Scientist: The target is tail assembly protein Gp24 from Mycobacterium phage L5: MTNVFTIDAFREEVKKKYAPVLIGLSDDVTVELKPLLKLGQKAREAVVEVFKEFADIPDLEEDDDDELVDEYSLQVCDIIAKAFRLIATKPKKLIAALDEEPDPRIRAELYAAVLNTWKRETQLGEAAPSPS

The starting antibody Fv, numbered sequentially along each chain, is: VH: QVQLVQSGAEVKKPGASVKVSCKASGYTSTRTSIHWVRQAPGQGLEWMGRINIAYGIAKYAPRLQDRVTMTRDTSTSTVYMELSSLRSEDTAVYYCARRAKNHGVSTFYWGQGTTVTVSS VL: DVVMTQSPLSLPVTLGQPASISCKSSQSLLKKKRKSSLNWFQQRPGQSPRRLIYEISGMYSGVPDRFSGSGSGTDFTLKISRVEAEDVGVYYCMQFVQWHLTFGQGTRLEIK

Folding the sequences together gives this model.
Amino acid sequence: MTNVFTIDAFREEVKKKYAPVLIGLSDDVTVELKPLLKLGQKAREAVVEVFKEFADIPDLEEDDDDELVDEYSLQVCDIIAKAFRLIATKPKKLIAALDEEPDPRIRAELYAAVLNTWKRETQLGEAAPSPS
Amino acid sequence: QVQLVQSGAEVKKPGASVKVSCKASGYTSTRTSIHWVRQAPGQGLEWMGRINIAYGIAKYAPRLQDRVTMTRDTSTSTVYMELSSLRSEDTAVYYCARRAKNHGVSTFYWGQGTTVTVSS
Amino acid sequence: DVVMTQSPLSLPVTLGQPASISCKSSQSLLKKKRKSSLNWFQQRPGQSPRRLIYEISGMYSGVPDRFSGSGSGTDFTLKISRVEAEDVGVYYCMQFVQWHLTFGQGTRLEIK
């Protein structure tokens, strides 16, 4: 059995790292998220600062009441929205679509799902920026 | 009761990567983080980082931040720790751990550990 | 950065005698009011860490009465009033802060 690796296959794999991440808001509406490798230095540094802000939020306690959980969830949305304003081509449209969800907990999970999809698709094994 | 079940032992060569899983079951809150801690043979415990299960946001120890990635899968209540560019000094038992709080009492639970051996 | 320093690092003890393990924190900033973040745990040879003490002096279920924790500020102590053979192992202090775990180096308790 012979394994043949082609330059075109390698080129295709490399180019995936530079492709935008596409987020569908509806059948006809798509928002692009710029891959990390195509962000300028200043924008990458700003994204790192957003992740540091998020990583520094204290964990909820398991016995915190629903009002505290809702406030925490909205804070998560606000912090992740800062990242979307740096990486999305149409950030206002993305945020408005996510904000249609009235439940703060579900909304925060939607924000996180979009952000984590971006992290996974554009970095392919790279760690999220760590605070220091 | 909270139970953390980790994936099985791994043997790796230098330069490879390893991905260890940690599945939470029983009492399964997403409000707190899963921490990863490792212990090299005959050594103490080293904190590697943590990941928030609900949102998948991780914070890493500065010494490891360039090589470690933590992710989670909410559908299976599982978190993952991946360590890349392995070296012989990465040989250790890797633990996941989490904090739980019931009736005002804060307790800490540990997984059973995953032995990772890095050898040529 | 918070550093936890344990002493002694090696503690040979005669059966039935008391043992005392010290843990000192470089800072007390994050838990100024209460004994809420300092834990002690035991690791027997070949086993996962076993919980002993939470919040400086609280005892986990199933921990023998001979164990006790005390301290405040930056100085904390784990005491064993009468060491038994099953107490052999390494003892760690750990401080949980908002998003970090910080460990002492461990104290190896052995029977003489």

Colleague: All the structures and binding outcomes here are predicted rather than measured.

Scientist: What does heavy-chain S33H/G56R/K59V/R99Y do?

Colleague: Predicted binding is reduced, so the starting design stays. The swaps remove S33's side-chain hydrogen bond to target D59 and the salt bridges from K59 and R99 to target D56 and E61. Losing partners for those acids may matter, but the variant cannot be placed reliably.

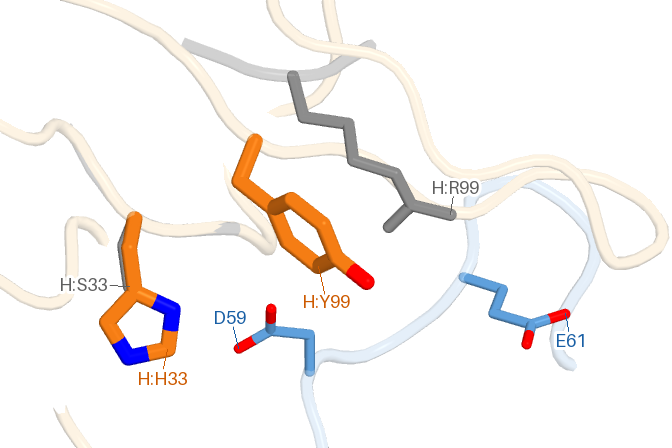
Heavy-chain S33H/R99Y near target D59 and E61, with old side chains gray, new ones orange and target residues blue. The close-ups each come from a single predicted structure, whose polar contacts are dashed; only those that persist from model to model count as bonds in the text.

Scientist: And heavy-chain A58I/S106R?

Colleague: It comes out ahead in the prediction and becomes the best design so far. S106 has no stable partner, whereas arginine lies against target E61 and pairs with D63. Position 58 only grazes target A55 either way. The added charge plausibly suits this acidic loop, though neither swap is tested alone.

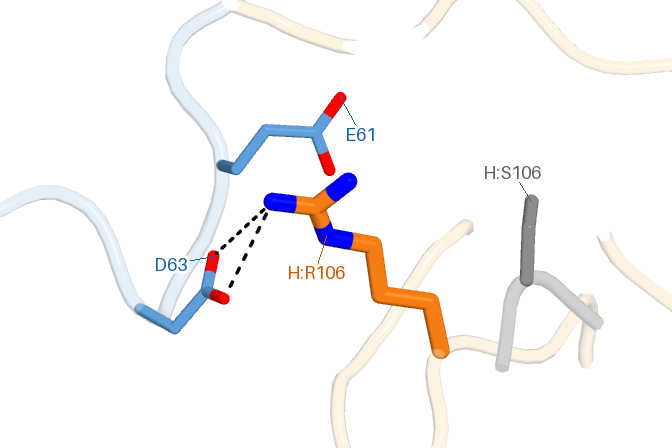
Heavy-chain S106R with target E61 and D63.

Scientist: Building on that, heavy-chain N52I/Y55F?

Colleague: Predicted affinity falls. Beforehand, N52 skims target D59 and Y72, while Y55 rests on the target's helices around Y72 and A108. Both swaps remove polar groups, but without a dependable pose the cause is unclear.

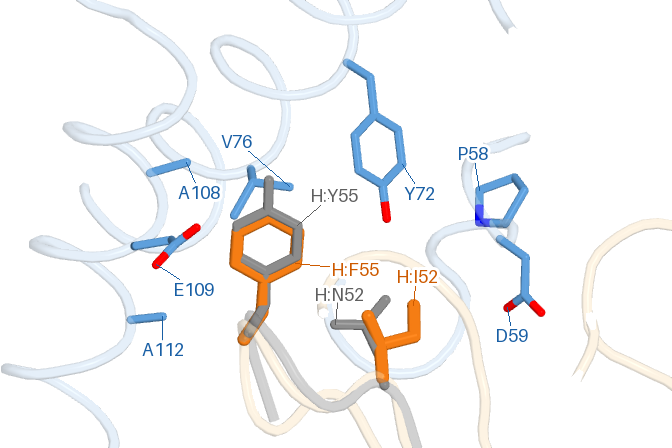
Heavy-chain N52I/Y55F near target D59, Y72 and A108.

Scientist: How about heavy-chain R31K/I57L?

Colleague: It comes out far behind in the prediction. R31 normally pairs with target E109, and heavy-chain I57 fits against target F54, A55 and I57. Shorter reach or altered branching could disturb these contacts, though the new arrangement is uncertain.

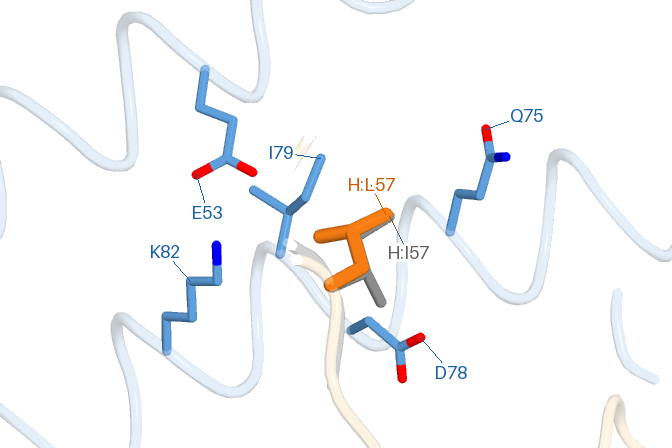
Heavy-chain I57L, with the old binder overlaid on the new pose, near target E53, Q75 and I79.

Scientist: Heavy-chain A54Y/I57Y/R106K with light-chain K32F?

Colleague: Predicted binding is greatly reduced, and no clear pose emerges. Heavy-chain A54 and light-chain K32 have little contact to lose. The tyrosines might crowd the target's helices, and lysine might not reproduce arginine's hold on target E61 and D63.

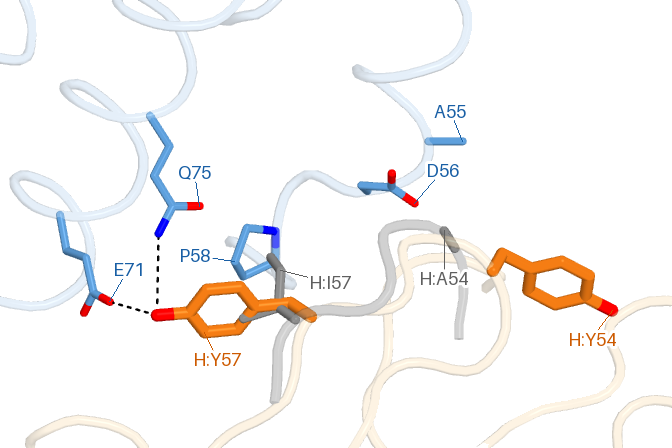
Heavy-chain A54Y/I57Y, with the old binder overlaid on the new pose, near target A55, D56 and Q75.

Scientist: What of heavy-chain S29F/I57L/R106Q with light-chain R34G?

Colleague: Predicted affinity falls sharply. Both arginines go, and with them salt bridges to target D63 and D64. Heavy-chain I57 also changes again, making it a suspect, but the structure is too uncertain to assign blame.

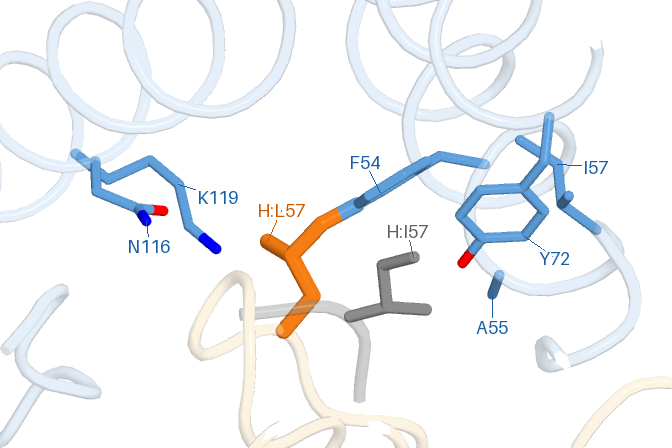
Heavy-chain I57L beside target F54, A55 and I57.

Scientist: Heavy-chain A100N with light-chain K32L/R34I/W99K?

Colleague: That is computed to be strongly unfavorable, with no trustworthy placement. Light-chain R34 gives up the charge that pairs with target D64, and light-chain W99 the ring that covers target D56. Either loss could contribute.

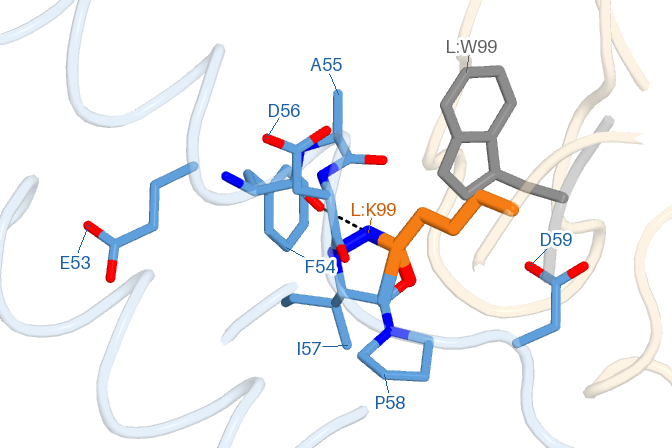
Light-chain W99K near target D56, P58 and D59.

Scientist: And heavy-chain R31K/Y55F/G56E/K101A?

Colleague: Predicted binding is improved, and all four swaps carry forward. E56 reaches target R120 for a salt bridge that glycine cannot make. K31 exchanges arginine's pairing with target E109 for hydrogen bonds to the backbone of E62 and D64. F55 keeps most of the aromatic packing, while A101 loses a salt bridge to target D63 but keeps its backbone bond to E62. No single swap can take the credit.

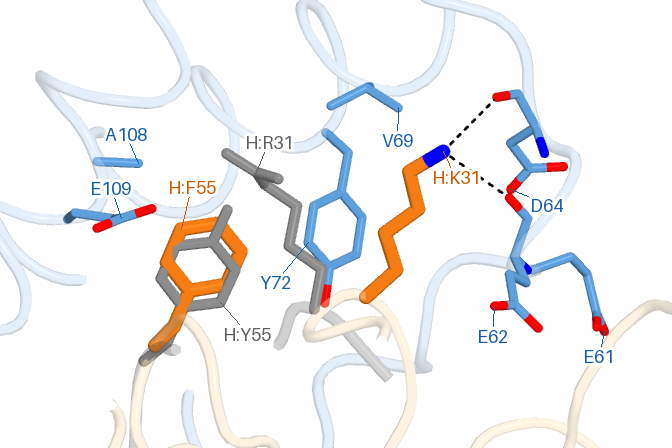
Heavy-chain R31K/Y55F with target E62, D64, Y72 and E109.

Scientist: From there, heavy-chain R99K/A100I?

Colleague: This variant comes out behind in the prediction. Lysine keeps the salt bridge to target E61 but loses arginine's packing there, and I100 still hardly reaches target E62. Heavy-chain S33 also loses its backbone bond to target D59, so a subtle shift in fit may be responsible.

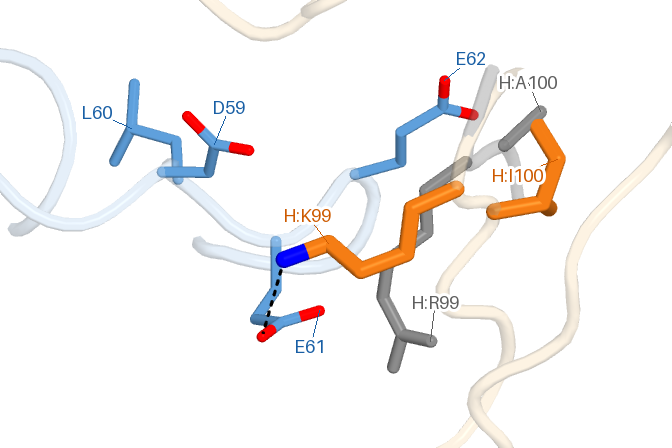
Heavy-chain R99K/A100I beside target E61 and E62.

Scientist: What about light-chain W99N alone?

Colleague: Predicted binding is essentially unchanged, so tryptophan stays. Its contact with target D56 gives way to asparagine's hydrogen bonds to the backbone of target I57 and D59, apparently an even trade.

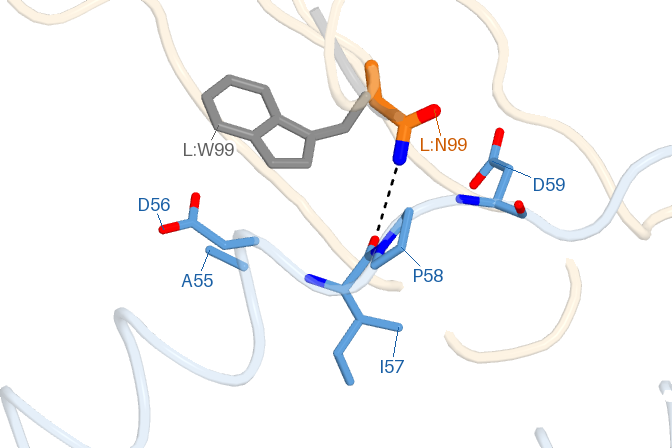
Light-chain W99N with target D56, I57 and D59.

Scientist: Heavy-chain A100I/A101L?

Colleague: The pair is computed to be unfavorable. Both larger side chains now press against target E62, but heavy-chain S33 and F55 lose backbone bonds to target D59 and N116. Extra bulk here may nudge other loops out of position.

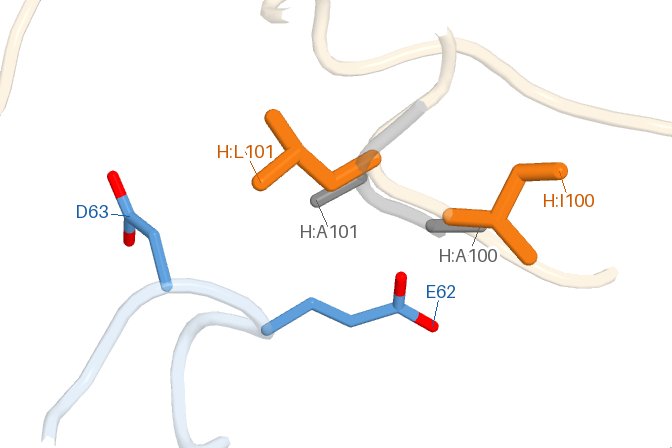
Heavy-chain A100I/A101L next to target E62 and D63.

Scientist: And heavy-chain N52I by itself?

Colleague: Predicted affinity falls steeply, leaving no reliable pose. N52 only brushes target D59, so its contacts don't explain the drop.

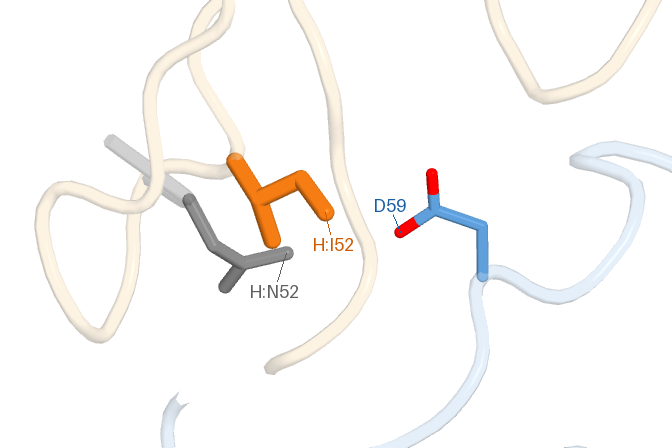
Heavy-chain N52I near target D59.

Scientist: How does heavy-chain A54L fare?

Colleague: It comes out about level in the prediction and is not kept. Like alanine, leucine scarcely meets the target. Nearby, heavy-chain F55 gains packing on target S73 and V76 while heavy-chain E56 loses target R120, changes that may cancel.

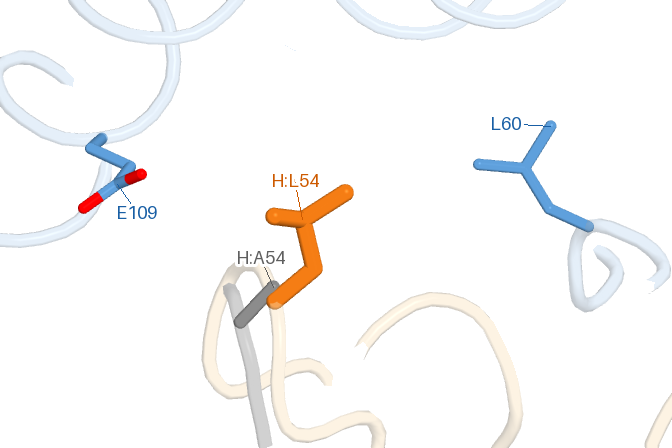
Heavy-chain A54L with target L60 and E109.

Scientist: Light-chain H100P?

Colleague: Predicted affinity rises, making this the best design so far. Neither residue makes lasting contact with the target, so the effect is presumably indirect. Proline restricts the backbone and may reshape CDR-L3 and its neighbors. Heavy-chain H35 gains a hydrogen bond to target D59, and heavy-chain R99 shifts its packing from target E61 to D59.

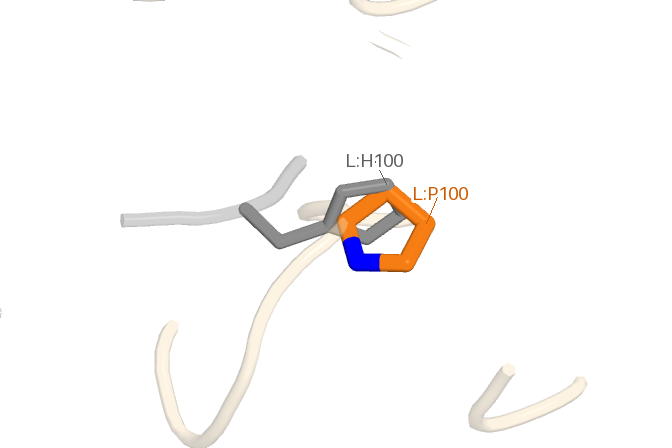
Light-chain H100P, with no target residue close enough to show.

Scientist: With that proline in place, heavy-chain S33H/K59L?

Colleague: Predicted binding is reduced. Both new side chains lie against the target, but S33's hydrogen bond to target D59 and K59's salt bridge to target D56 disappear, as does heavy-chain H35's bond to D59. Packing seems a poor substitute for polar partners at these acids.

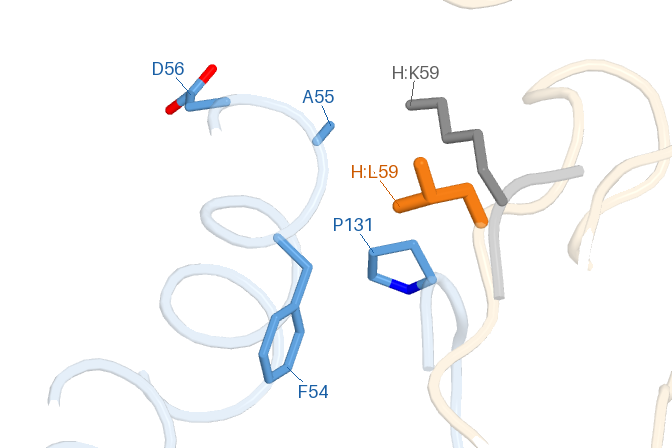
Heavy-chain K59L beside target F54, A55 and D56.

Scientist: And heavy-chain N52I with light-chain K33R/I56R/W99N?

Colleague: Predicted binding is about unchanged, so none is adopted. Light-chain N99 hydrogen-bonds to target D59 in place of tryptophan's contacts with D56, and the other new residues touch the target lightly or not at all. The contacts don't reveal why N52I is tolerated in this setting.

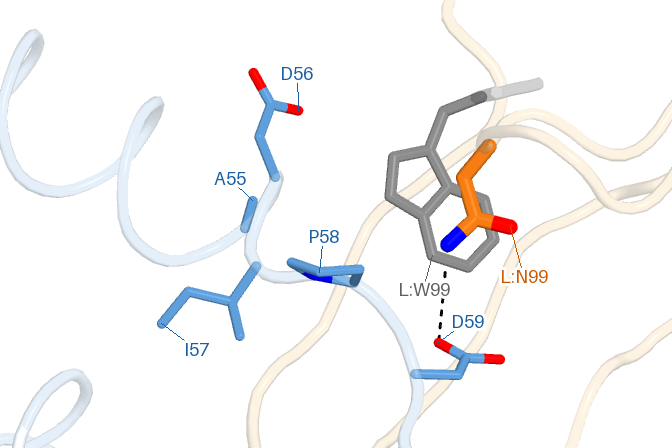
Light-chain W99N near target D56, P58 and D59.

Scientist: Which design is best overall?

Colleague: The one carrying heavy-chain R31K/Y55F/G56E/A58I/K101A/S106R and light-chain H100P. It comes out far ahead of the start in the prediction, with a confidently modelled interface: VH: QVQLVQSGAEVKKPGASVKVSCKASGYTSTKTSIHWVRQAPGQGLEWMGRINIAFEIIKYAPRLQDRVTMTRDTSTSTVYMELSSLRSEDTAVYYCARRAANHGVRTFYWGQGTTVTVSS VL: DVVMTQSPLSLPVTLGQPASISCKSSQSLLKKKRKSSLNWFQQRPGQSPRRLIYEISGMYSGVPDRFSGSGSGTDFTLKISRVEAEDVGVYYCMQFVQWPLTFGQGTRLEIK

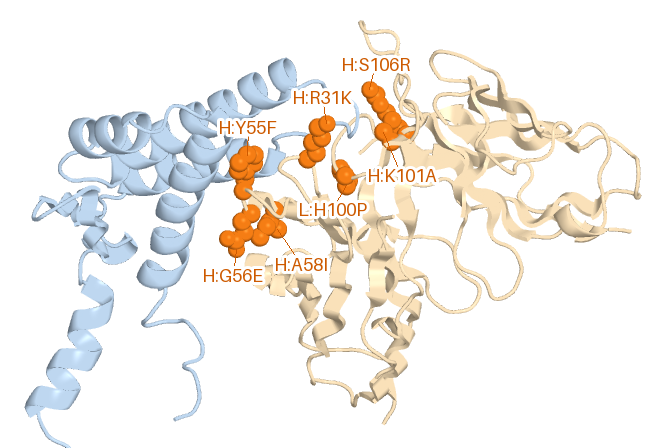
The whole final complex, with the target pale blue, the binder pale orange and side chains that differ from the start as orange spheres.

Scientist: So what does this target want from a binder?

Colleague: The predictions favor positive charges and hydrogen-bond donors along the target's acidic stretch from D56 to D64. Heavy-chain R50, K59, R98, R99 and R106 supply salt bridges, heavy-chain S33 and H35 bond to target D59, and heavy-chain K31 holds the loop's backbone.

Against the helices, they favor an aromatic ring at heavy-chain 55, isoleucine at 57 and an acid at 56 facing target R120, although those positions only change in combination with others. In the light chain, proline is preferred at 100, and 99 accepts tryptophan or asparagine.

The predictions argue against stripping partners from the target's acids, replacing heavy-chain I57, enlarging heavy-chain 100 and 101 together, or introducing heavy-chain N52I on its own.